# Nanobody substitutions at the strand and helices of a TRAM domain-containing protein

The target is a TRAM domain-containing protein from Actinomycetes, possibly a single domain of it: MSAVLDGLHPAPGERIADLYAGAGLFTVPLARAVGPEGSVLSVEGAPGTSRDARRNLHGQDHVSIVQGRVDAVLGRWSEPLDAVLLDPPRAGAGKKVVRQIVQARPRAVGYVSCDPASFARDLGYFLAAGWSLDTLRVLDLYPHTHHMESFARLLPPPA

The starting binder is a 126-residue nanobody: EVQLVESGGGLVQPGGSLRLSCAASGRSVSRLPMAWFRQAPGQEREFVAGITALGSVILYADSVRGRFTNSRDNSKNTLYLQMNSLRAEDTAVYYCAADKSLPNYLSLDEEEYDYWGQGTLVTVSS

Numbering runs sequentially along each chain, with no antibody scheme. All structures and binding effects come from computer-generated interfaces, and none is measured.

The site centres on the target's strand V63 to Q67. On one side is a helix carrying P47, S50, R51 and R54, and on the other a helix carrying A72, V73 and R76, followed by W77.

The binder's CDR3 lies along the strand, with N104, L106 and L108 making backbone hydrogen bonds to it. In CDR2, S56 hydrogen-bonds to target S64, while V57 and L59 rest against target W77. Framework F47 leans on target R76.

## The W77 patch and the central strand

When L59D/S101D is applied to the starting design, contact with the target is predicted to weaken. Binder L59 lies against target V66, R76 and W77, whereas D59 only grazes R76. Binder S101 rests on target R54, while D101 only brushes R51 and R54. Losing a hydrophobic contact is a plausible cost, but the pose also changes and the substitutions cannot be separated. Neither is kept.

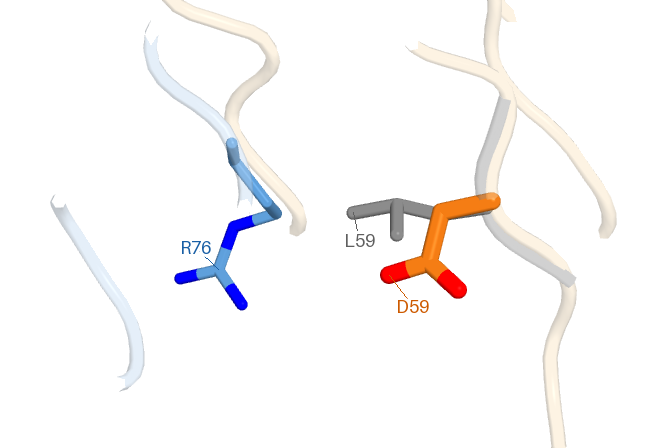
L59D near target R76, with the old binder laid onto the new pose, the old side chain in gray, the new one in orange and the target in blue. Dashes in these pictures mark polar contacts in a single prediction; the discussion ignores those that don't recur across predictions.

The computed binding call for L106I is a large loss against the starting design. Binder L106 pairs its backbone with target I65 and Q67, and the mutant has no reliable placement. Isoleucine is similarly hydrophobic but branches next to the backbone, which may crowd this pairing. L106 stays.

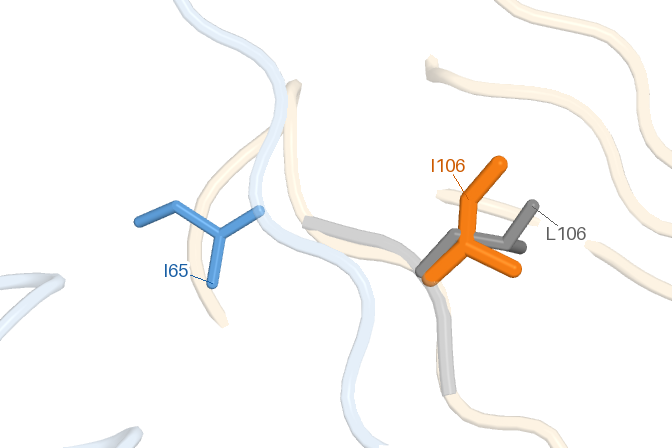
L106I beside target I65.

The L108M/E112R mutant's predicted grip on the target is looser than the starting design's. Binder L108 bonds through its backbone to target Q67 and nestles against A72, V73 and R76, while binder E112 skims target P47 and Q67. The mutant's pose is too uncertain to read. Either the more flexible methionine or the charge reversal could be responsible, and both are dropped.

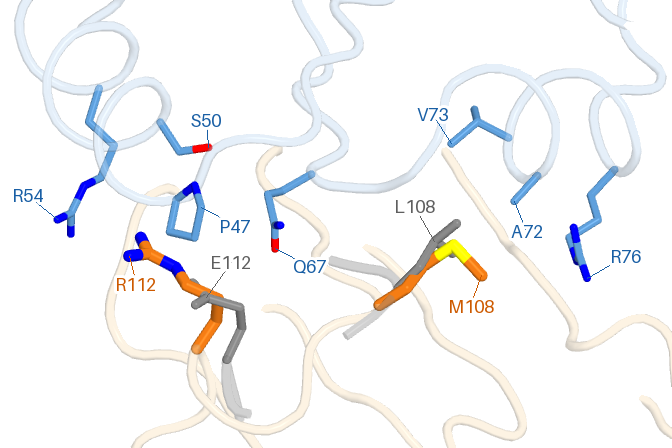
L108M/E112R with target P47, S50, R54, Q67, A72, V73 and R76.

## The R54 helix and the base of CDR3

Under S101R/Y105D, modelled binding is better than at the start. Binder Y105 lies across target S50, R54, I65 and Q67. D105 instead forms a salt bridge with R54 and hydrogen-bonds to the backbone of I65, which it still touches. Binder R101 trades serine's contact with target R54 for glancing contacts with S50, R51 and Q67.

Nearby, binder N104 exchanges hydrogen bonds with target V63 and I65 for bonds with D61 and S64, and binder L59 leaves target V66. The new charge pair is the likeliest source of the gain, although no mutant isolates it. Both substitutions are carried forward.

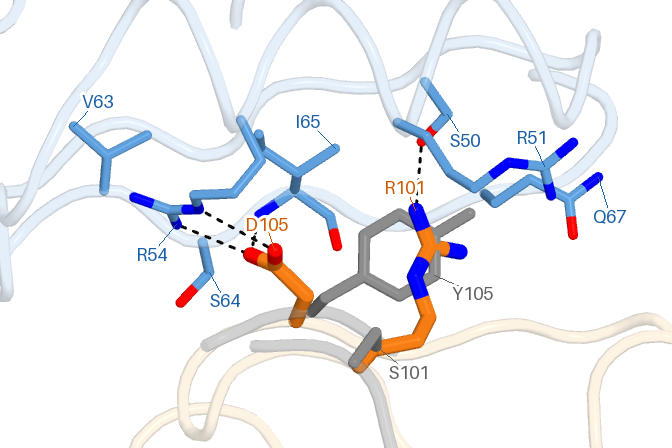
S101R/Y105D with target S50, R51, R54, V63, S64, I65 and Q67.

With Y113F added to that design, recognition of the target is expected to improve. Neither tyrosine nor phenylalanine at this CDR3 position makes a lasting target contact, so the contacts do not explain the gain. Removing the hydroxyl might alter how the loop settles. The best design so far now carries S101R/Y105D/Y113F.

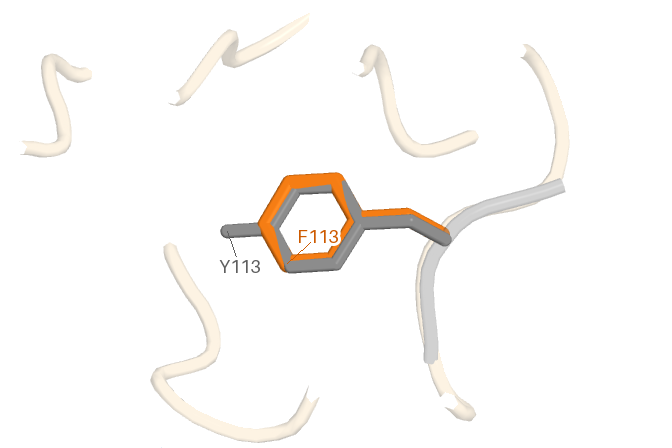
Y113F, with no target residue near enough to draw.

## CDR3 along the strand

L108V/D109Y is predicted to bind far more weakly than the best design so far. Binder V108 keeps the backbone bond to target Q67 but touches G68 in place of A72, V73 and R76. Binder D109 hydrogen-bonds to target Q67, whereas Y109 bonds to the backbone of target G45 and lies against G45, P47 and Q67.

Binder F47, S56 and L59 also lose their respective contacts with target R76, S64 and W77, although binder L59 gains target V73 and binder Y60 gains target R76. The new contacts apparently fail to compensate, and valine may be too short to reach the helix. The pair is discarded.

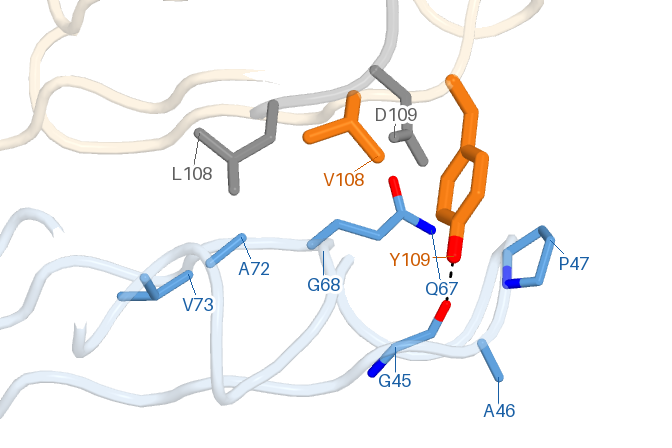
L108V/D109Y with target G45, A46, P47, Q67, G68, A72 and V73.

When L106I/L108D is applied, modelled contact with the target weakens sharply, and no dependable pose emerges. Both binder leucines pair with the target strand, and aspartate at 108 would bring a charge to the nonpolar surface of target A72 and V73. L106I already does badly alone in the starting design, so the aspartate's share is unknown. Both leucines remain.

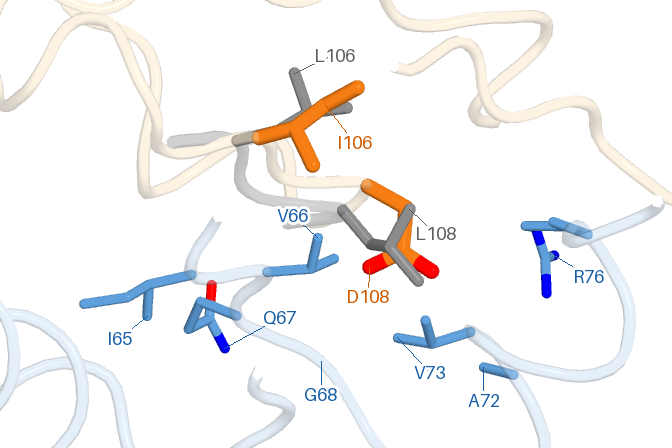
L106I/L108D laid onto the earlier design's pose, with target I65 to G68, A72, V73 and R76.

The predicted binding call for D105N/E112P is a large loss. In the best design so far, binder D105 forms its salt bridge with target R54, and binder E112 now forms another with target R51 while resting on P47. The mutant, which cannot be placed with confidence, removes both negative charges, and proline also restricts the backbone. Either effect could account for the loss, and both acids are retained.

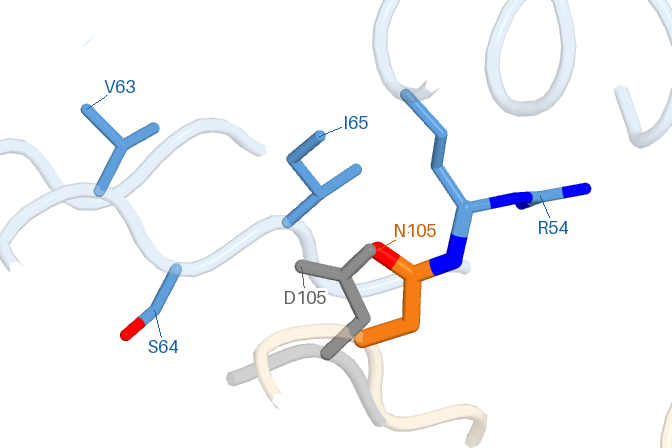
D105N with target R54, V63, S64 and I65.

The P103R mutant's computed grip is far looser than that of the best design so far. Binder P103 has no persistent target contact, while R103 lies against target R51, bringing positive charges together. Binder L102 loses target R54, and binder N104 loses its bond to target D61, as new contacts form at target S64 and Q67. Proline may hold the loop in a shape that positions its neighbours, and it stays.

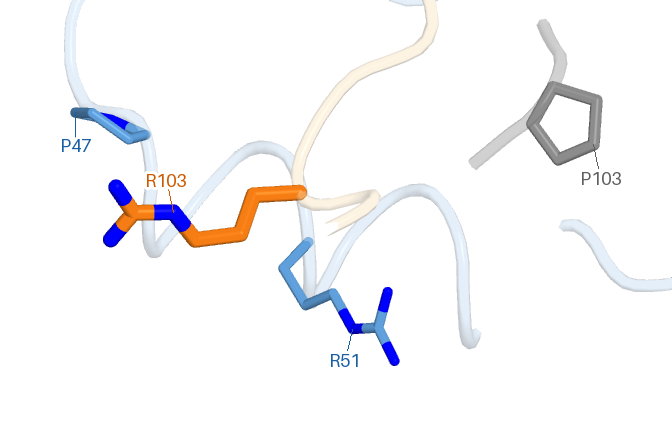
P103R with target P47 and R51, the old binder laid onto the new pose.

## CDR2, target Q67 and the start of CDR3

Under L59R, predicted binding is far worse than for the best design so far. Binder L59 sits against target R76 and W77, and the mutant finds no convincing pose. Repulsion from R76 is possible, but the mutant containing L59D also loses, so a need for nonpolar packing fits both better. L59 is retained.

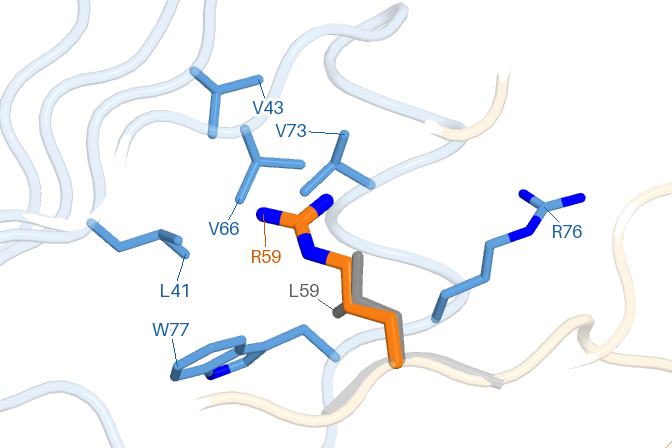
L59R laid onto the earlier design's pose, with target L41, V43, V66, V73, R76 and W77.

Should S107D be made, recognition of the target is expected to deteriorate severely. Binder S107 touches and hydrogen-bonds to target Q67, between the leucines that pair with the strand. The mutant's placement is uncertain, but a larger, charged side chain may fit poorly so close to the paired backbones. Serine stays.

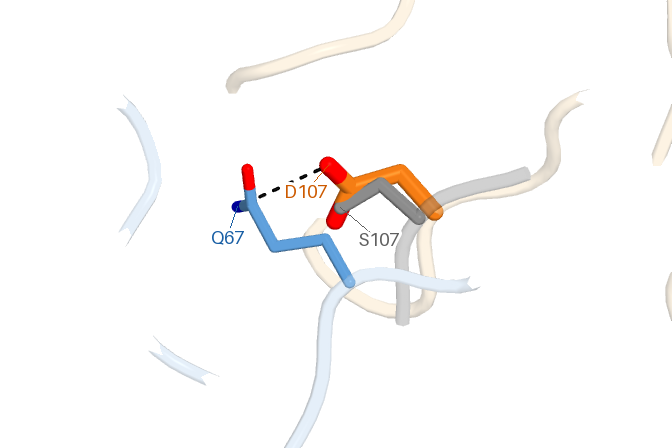
S107D beside target Q67.

Against the best design so far, D99S is computed to be far weaker and is set aside. Neither residue at this binder position touches the target consistently, so the contacts offer no explanation. The aspartate may support the shape of CDR3 from within the nanobody.

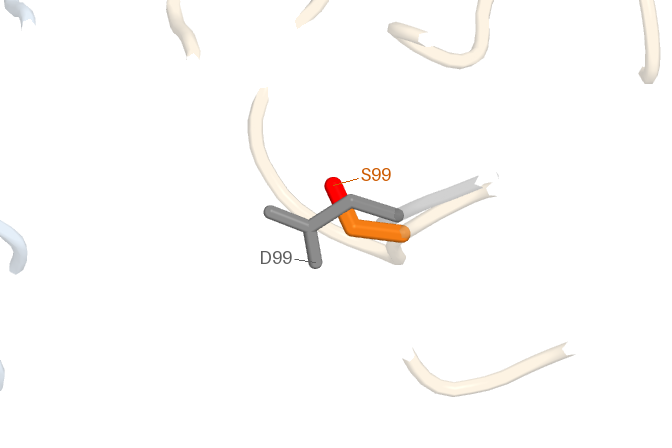
D99S, with no target residue close enough to show.

## CDR3 facing target R51 and R54

When R101Q/S107G is applied, contact with the target is predicted to weaken greatly. Binder R101 now rests on target Q67, close to the like charge of target R51. Glutamine would remove that repulsion, but glycine deletes the binder's S107 side chain beside Q67 and makes the backbone more flexible. Without a trustworthy pose or separate mutants, the cause stays open. Neither substitution is kept.

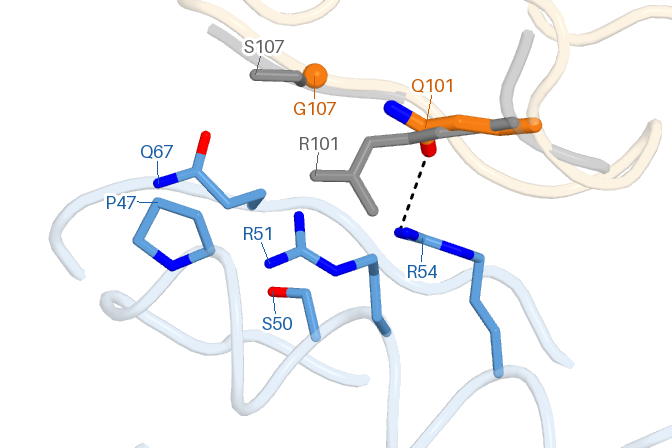
R101Q/S107G with target P47, S50, R51, R54 and Q67.

The modelled binding call for L59R/R101N is a large loss, again without a reliable pose. It replaces the binder leucine on target R76 and W77 and the binder arginine on target Q67. L59R alone is enough for a large loss, so this says little about asparagine at 101. The best design so far is unchanged.

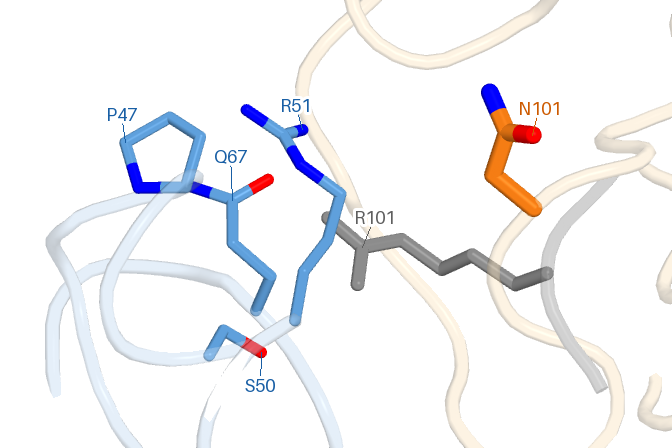
R101N laid onto the earlier design's pose, with target P47, S50, R51 and Q67.

The I58L/L102E mutant's predicted grip is tighter than that of the best design so far. Binder position 58, in CDR2, only grazes target R76 with either side chain. Binder E102 lies against target R54 as L102 does. An acid plausibly suits this positively charged helix, although no salt bridge appears and I58L may also contribute. Both are carried forward.

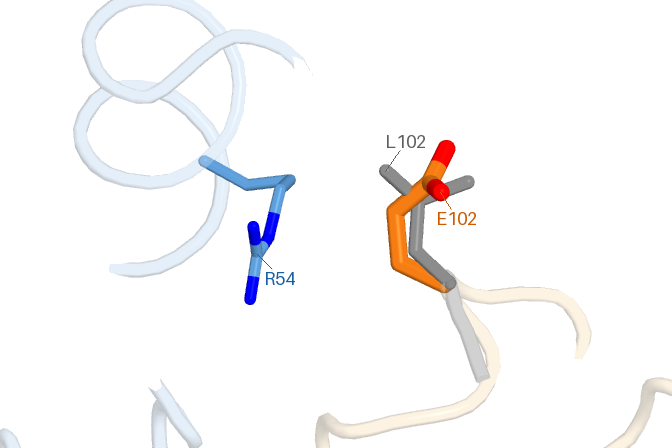
L102E beside target R54.

## The whole interface

The best design overall carries I58L/S101R/L102E/Y105D/Y113F. It is predicted to bind far better than the start, with a confidently modelled interface.

Its sequence is: EVQLVESGGGLVQPGGSLRLSCAASGRSVSRLPMAWFRQAPGQEREFVAGITALGSVLLYADSVRGRFTNSRDNSKNTLYLQMNSLRAEDTAVYYCAADKREPNDLSLDEEEFDYWGQGTLVTVSS

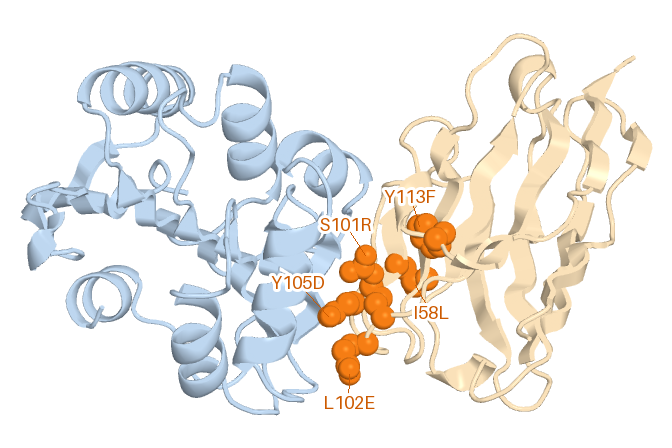
The final complex, with the target in pale blue, the binder in pale orange and the side chains that differ from the start as orange spheres.

The predictions favor a CDR3 that pairs its backbone with target I65 and Q67. On the binder, that means leucine at 106, a small polar serine at 107 and probably leucine at 108, reaching target A72 and V73. They also favor a nonpolar binder L59 against target R76 and W77.

Toward target R51 and R54, the predictions lean to acids at binder 102, 105 and 112, although this evidence comes entirely from paired substitutions. Negative charge is no general remedy, as S107D shows, and binder R101 is tolerated near target R51.

The changes to avoid are a charge at binder 59, arginine at 103, isoleucine at 106 and aspartate at 107. Binder residues without steady target contacts matter too: the predictions favor D99, P103 and F113, possibly because they shape the loop that meets the strand.